User: What surface does the binder cover on this target, a STAS domain-containing protein from Crossiella?

Target: MNSATPQDHTPTAAGAAPMTVTVVSHPEGVVLTLVGEVDMLTTPDLRKTLKEVLSTEPPVIVLDLTEVDFFGSSGLAALAETHQQAGRTDLRVVTTSAAVLRPLHVTALDRLIGVFPTVTAALEAPV

Starting binder, 65 residues: MTEKEAFKKALEIYKKNGEEELVKFIKNMYEKDKELYFKLLEKVAFILDERGGYPDYEELAKKIE

Folding the sequences together gives this model.
Amino acid sequence: MNSATPQDHTPTAAGAAPMTVTVVSHPEGVVLTLVGEVDMLTTPDLRKTLKEVLSTEPPVIVLDLTEVDFFGSSGLAALAETHQQAGRTDLRVVTTSAAVLRPLHVTALDRLIGVFPTVTAALEAPV
Amino acid sequence: MTEKEAFKKALEIYKKNGEEELVKFIKNMYEKDKELYFKLLEKVAFILDERGGYPDYEELAKKIE
Repeated sequence: MNSATPQDHTPTAAGAAPMTVTVVSHPEGVVLTLVGEVDMLTTPDLRKTLKEVLSTEPPVIVLDLTEVDFFGSSGLAALAETHQQAGRTDLRVVTTSAAVLRPLHVTALDRLIGVFPTVTAALEAPV
Repeated sequence: MTEKEAFKKALEIYKKNGEEELVKFIKNMYEKDKELYFKLLEKVAFILDERGGYPDYEELAKKIE
């Protein structure tokens, strides 16, 4: 059975899909860990958090997307905007899932933003 | 090229030639006109979004190097 397997997550409620953002400071930079889905309903919270962290001018921001089940076009736009506004801050992404890697690849955003398999690798990479 | 013209071309490429050729077009846009690339990013990503796009990403991925 070859048929394409749809990766469609159907929300059960009229409101936003759940997403949480956890922020942890490290000597090397700030790690933002996301859990859930990043779409048009949840991305405004991500944008707000990224802007707040950027204002502290850390050397590195690591966006850990390991627990993200869906990463849509609004999330990609938020990453691109953050990259453009980053100044000296290096924005990095952690993921191994095709659901996140493919959108980054096909938009060529992975040529602008470093993508790493683990938070440790993302924090240890040179600036 | 305007944002609307570039988006229409991107969509035409996608519908006629598929994702691989769209990716080539987008990568070339980044190299030639970064301002236009960033303006298009969300719209192009929407074409390729799994919820609004093709469900067979594994087949398409075999064509990307």

Reply: The binder's second and third helices lie across a mostly helical patch of the target that includes L76, A80, V106, T107 and L112, with R102, R111 and the loop residue F70 around it. All structures and binding effects here are computed, not measured.

User: Evaluate the effect of Y37F on the binder's affinity.

Reply: Predicted affinity decreases. The binder's Y37, in helix 3, hydrogen-bonds to the backbone of target T107. Phenylalanine keeps the ring but lacks the hydroxyl, and the variant has no reliable pose, suggesting that this bond helps anchor the binder.

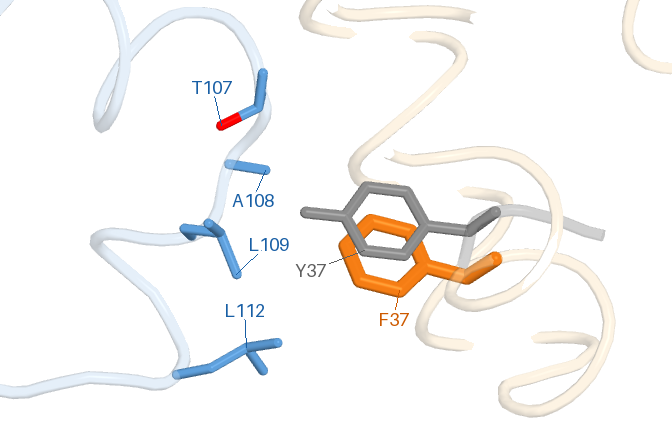
Y37F beside target T107, A108, L109 and L112, with the old side chain gray, the new one orange and target residues blue. In every panel, a dashed line is a polar contact in that particular model; the text goes by what most predictions agree on, which may be fewer bonds.

User: Does Y30N make it a weaker binder?

Reply: Yes, weaker in the prediction. The binder's Y30, in helix 2, rests against target L112, and with asparagine the complex cannot be modelled with confidence. A short polar side chain is probably a poor partner for leucine.

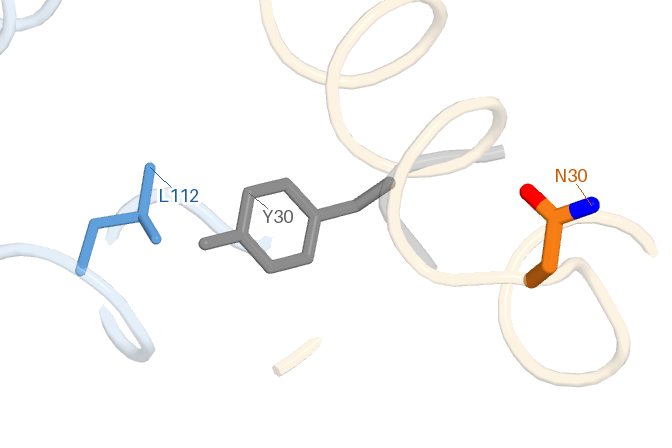
Y30N laid onto the earlier design's pose, with target L112.

User: Do K27Q and F46K together make it better or worse?

Reply: Neither; predicted binding stays comparable. Q27 replaces a positive charge near target R111 with a hydrogen bond to it, while K46 gives up a marginal contact with target S73. Small gains and losses elsewhere may cancel. The starting binder remains the best design so far.

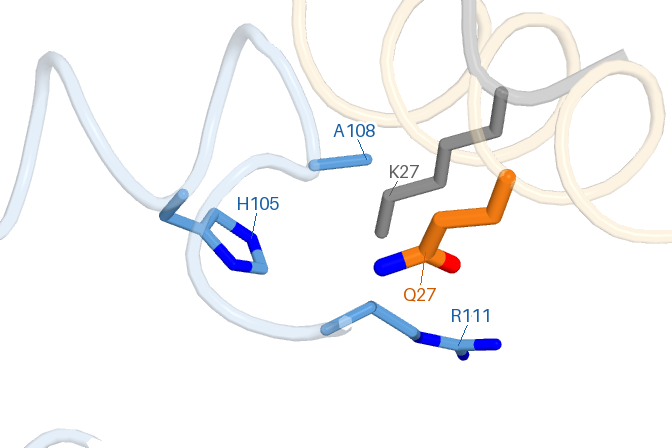
K27Q with target H105, A108 and R111.

User: Evaluate V23A.

Reply: Predicted affinity increases. The binder's V23, in helix 2, only grazes target H105 and V106, whereas alanine sits against V106. Binder L22, L41 and F46 also gain packing, so the smaller side chain may let the helices settle closer. This becomes the best design so far.

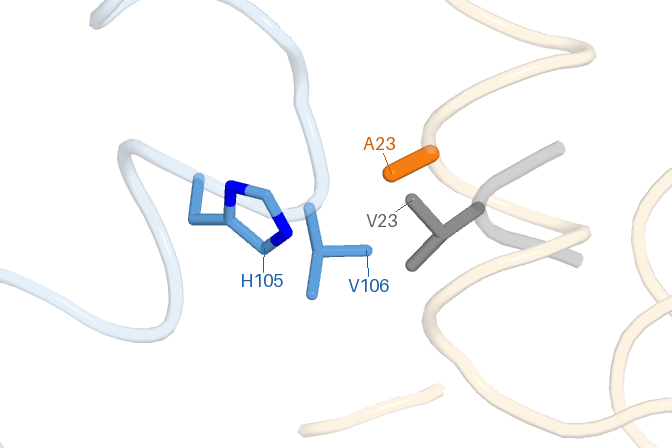
V23A with target H105 and V106.

User: Does K27M weaken binding?

Reply: Not weaker, just equivalent in the prediction. Methionine keeps lysine's packing against target R111 and also reaches A108, but neither that nor removing the charge brings a discernible gain. K27 stays.

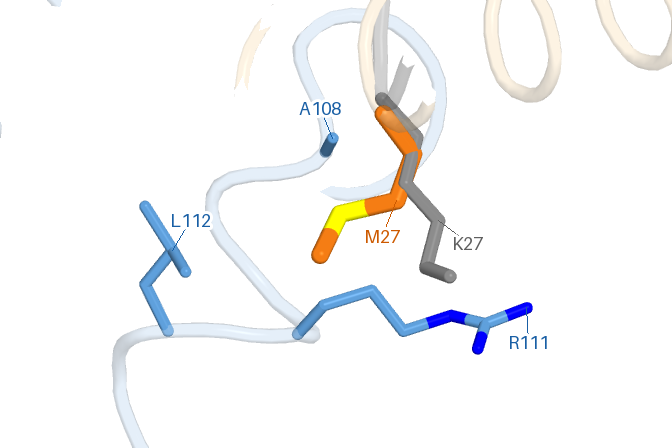
K27M with target A108, R111 and L112.

User: Is the binder better or worse with E20S and D49N?

Reply: Worse, as modelled. Serine loses the hydrogen bond from binder E20 to target H105. In the loop after helix 3, residue 49 makes only glancing contacts near target F70 either way. Binder E50 also loses its salt bridge with target R102, and F46 its packing on S73. These losses may explain the result, but neither substitution can be singled out.

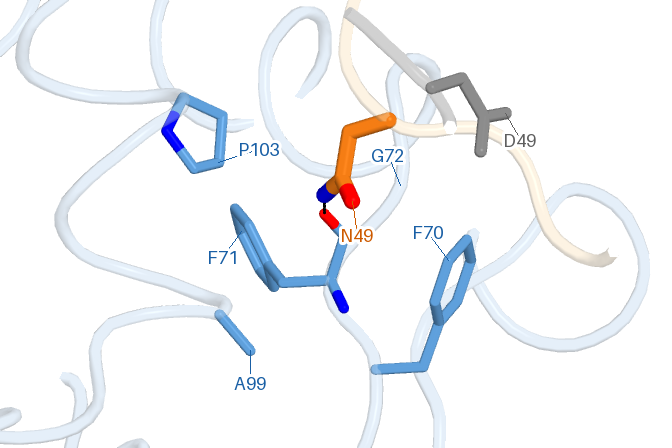
D49N with target F70, G72, A99 and P103.

User: What is the effect of F38E with E42K?

Reply: Predicted affinity decreases. In helix 3, F38 covers target A80, Q84 and L112, and E42 lies against S73 and A77. The variant has no dependable pose. Putting a charge on a largely nonpolar patch is a plausible cause, though the charge reversal at 42 could contribute.

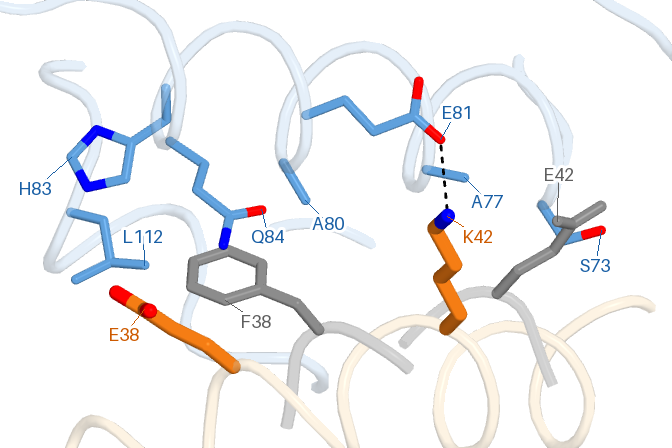
E42K and F38E with target S73, A77, A80, Q84 and L112.

User: Do E19D and I26A make it weaker?

Reply: Not weaker; predicted to be stronger, in fact. D19 keeps the salt bridge to target R102 and the contact with V106, and now packs against R102 as well. A26 still touches target T107, and binder Y14 gains a hydrogen bond to R102. Shorter side chains may seat helix 2 more snugly, though the credit belongs to the pair. Both join V23A in the best design so far.

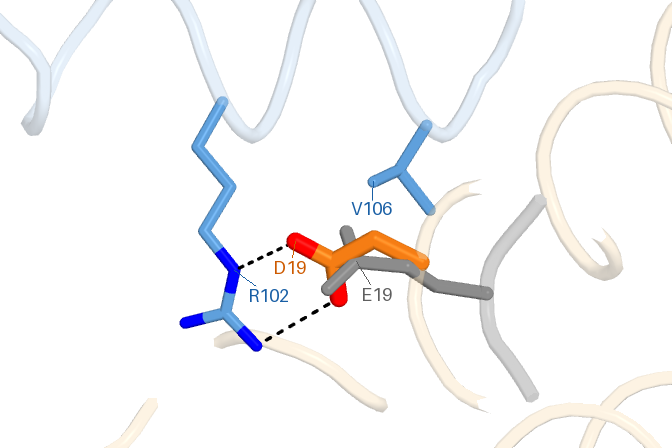
E19D with target R102 and V106.

User: Better or worse with A26D?

Reply: Far worse, by prediction. Alanine fits against target T107, but with aspartate no convincing pose emerges. This spot accommodates both isoleucine and alanine, so the likely problem is burying a charge.

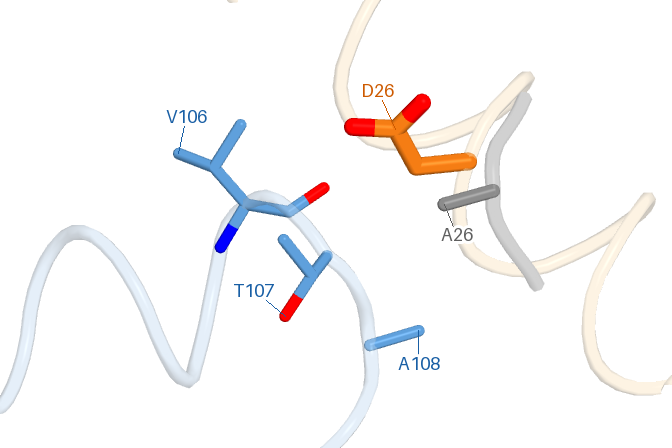
A26D laid onto the earlier design's pose, with target V106, T107 and A108.

User: Evaluate F38A.

Reply: Predicted affinity falls sharply. Alanine cannot span target A80, Q84 and L112 as the ring does, and the binding pose becomes uncertain. With nothing else changed, this points to binder F38 as a major anchor.

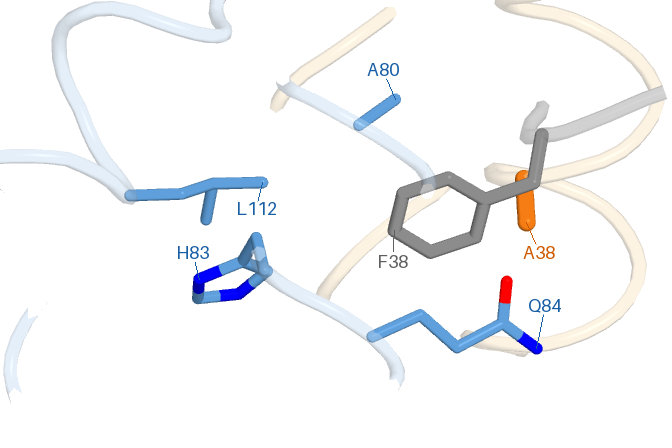
F38A with target A80, H83, Q84 and L112.

User: Is it a weaker binder with Y30R?

Reply: Yes, predicted to be weaker. Arginine retains tyrosine's contact with target L112 and adds a hydrogen bond to the backbone of A108, while binder D19 loses its packing against R102. A positive charge may be unwelcome beside target L112 and R111, despite the extra bond.

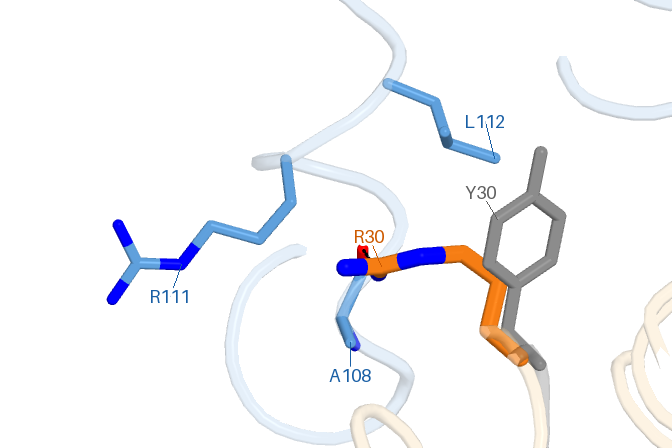
Y30R with target A108, R111 and L112.

User: Do L22V and F38M make it better or worse?

Reply: Much worse in the model. V22 still contacts target V106. M38 keeps target A80 and Q84 but trades L112 for E81. The binder shifts, and its E20, E42 and A45 lose packing. A flexible chain may be a poor stand-in for the ring, although L22V could share responsibility.

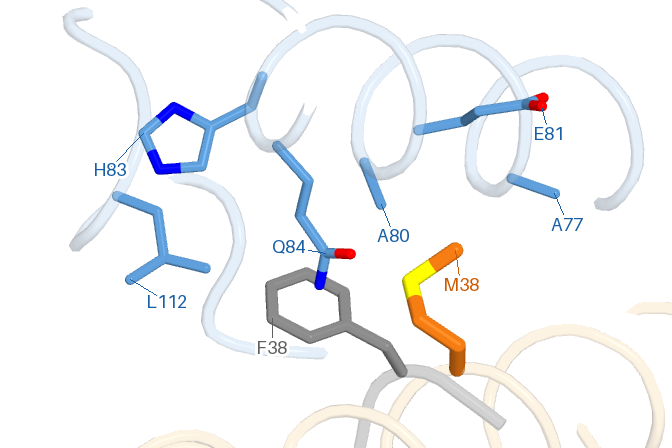
F38M with target A80, E81, Q84 and L112.

User: How do D19N and E42R affect affinity?

Reply: Predicted affinity decreases greatly, and the binder's placement is no longer reliable. Asparagine lacks the charge for D19's salt bridge with target R102, and arginine puts a long, positive side chain where E42 meets target S73 and A77. Either could be responsible.

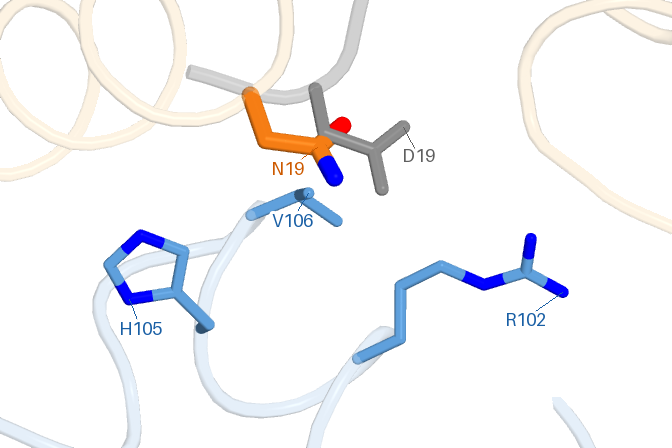
D19N with target R102, H105 and V106.

User: Do L22E and Y37K weaken it?

Reply: Yes, it is predicted to be far weaker, with no trustworthy pose. Binder L22 packs against target V106, while Y37 bonds to the T107 backbone and touches L112. Both substitutions bring charge to largely nonpolar surfaces, which is probably costly, but their effects cannot be separated.

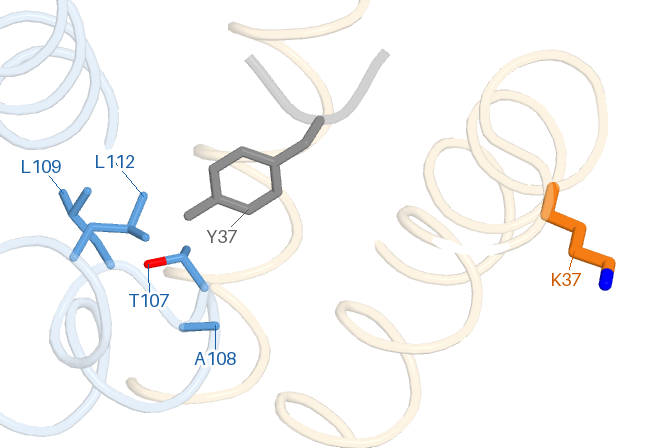
Y37K laid onto the earlier design's pose, with target T107, A108, L109 and L112.

User: Better or worse with Y37F and D49F?

Reply: Worse, as predicted binding goes. F37 still touches target L112 but lacks the bond to T107. F49 packs against target R102, P103 and V106, where aspartate only brushed F70 and S73. Binder E50 gains hydrogen bonds to target S73, but D19, F38 and L48 each lose some packing. As in the first round, the missing hydroxyl may matter, and the new contacts apparently do not compensate.

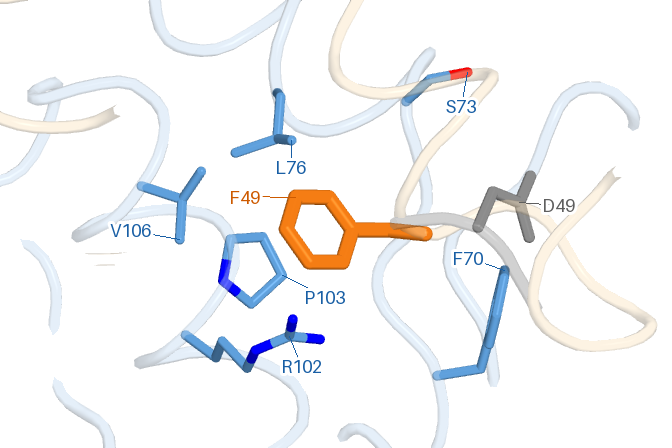
D49F with target F70, S73, R102, P103 and V106.

User: Evaluate K27E together with Y30L.

Reply: Predicted affinity increases. E27 turns the like-charge encounter with target R111 into a salt bridge, and L30 keeps the packing against L112. Neutral replacements at 27 brought no clear gain, so an opposite charge may be what helps. Leucine also offers the nonpolar surface that asparagine and arginine largely lack. Neither is tested alone, and both enter the best design so far.

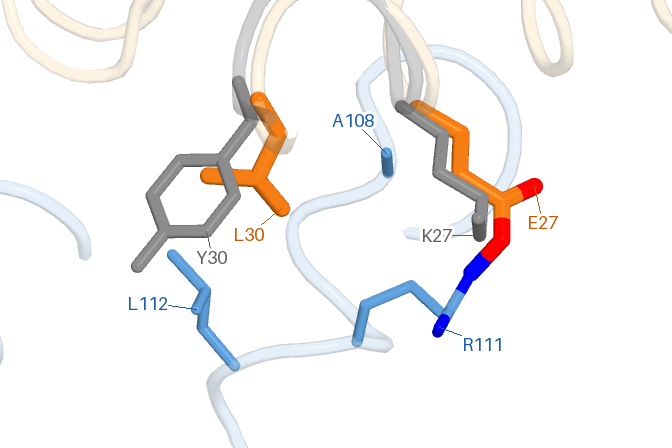
K27E and Y30L with target A108, R111 and L112.

User: Does F46M make it weaker?

Reply: No, it is predicted to be stronger. The binder's F46, in helix 3, packs against target S73, whereas methionine only skims it, so the contacts do not explain the gain. M46 is carried into the best design so far.

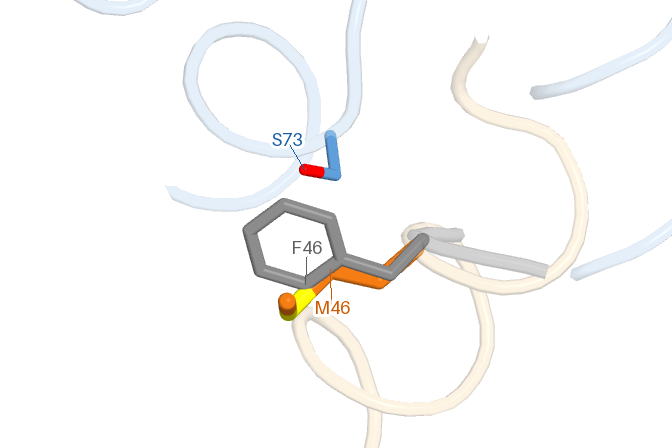
F46M with target S73.

User: Do R51Y and G52F make it better or worse?

Reply: Far worse, according to the prediction. The binder's loop residue R51 forms a salt bridge with target E37 and lies against F70, and tyrosine holds neither contact. F52 reaches target P103, where glycine had no lasting contact. Losing arginine's interactions, or glycine's backbone freedom, probably outweighs that addition. Neither substitution is kept.

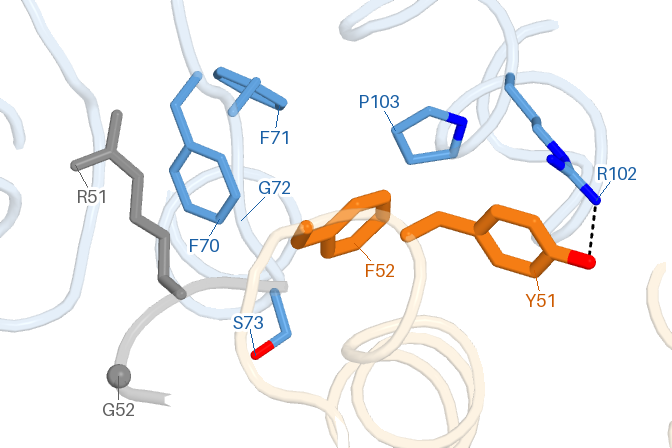
R51Y and G52F, with the old binder laid onto the new pose, beside target F70, G72, S73, R102 and P103.

User: Which design is best overall, and what does this target want?

Reply: The best carries E19D, V23A, I26A, K27E, Y30L and F46M. It has a confidently modelled interface and is predicted to bind far better than the start.

Final binder: MTEKEAFKKALEIYKKNGDEELAKFAENMLEKDKELYFKLLEKVAMILDERGGYPDYEELAKKIE

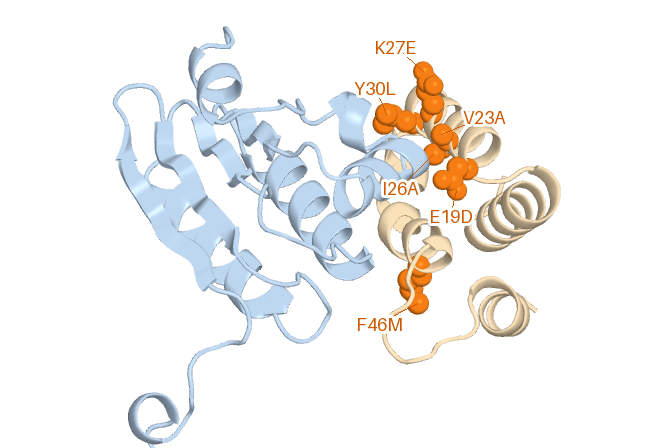
The whole final complex, with the target pale blue, the binder pale orange and side chains that differ from the start as orange spheres.

The predictions favor two aromatic anchors on binder helix 3: F38 over target A80, Q84 and L112, and Y37, whose hydroxyl bonds to the backbone of target T107 and L109. Binder L41, A45 and L48 extend the nonpolar face, though they go untested, and methionine is preferred to phenylalanine at 46. On helix 2, the predictions favor small side chains at 23 and 26, against target V106 and T107, flanked by leucines at 22 and 30.

Around that core they favor complementary polar partners: binder D19 for target R102, E27 for R111, R51 for E37, and E20 for H105. This evidence comes largely from paired substitutions, so each individual role is less certain.

The predictions argue against shrinking binder F38, removing Y37's hydroxyl, burying a charge at 26, or placing asparagine or arginine at 30. Designs with charges at 22, 37 or 38, or a positive residue at 42, also fare poorly, though always with a second substitution present.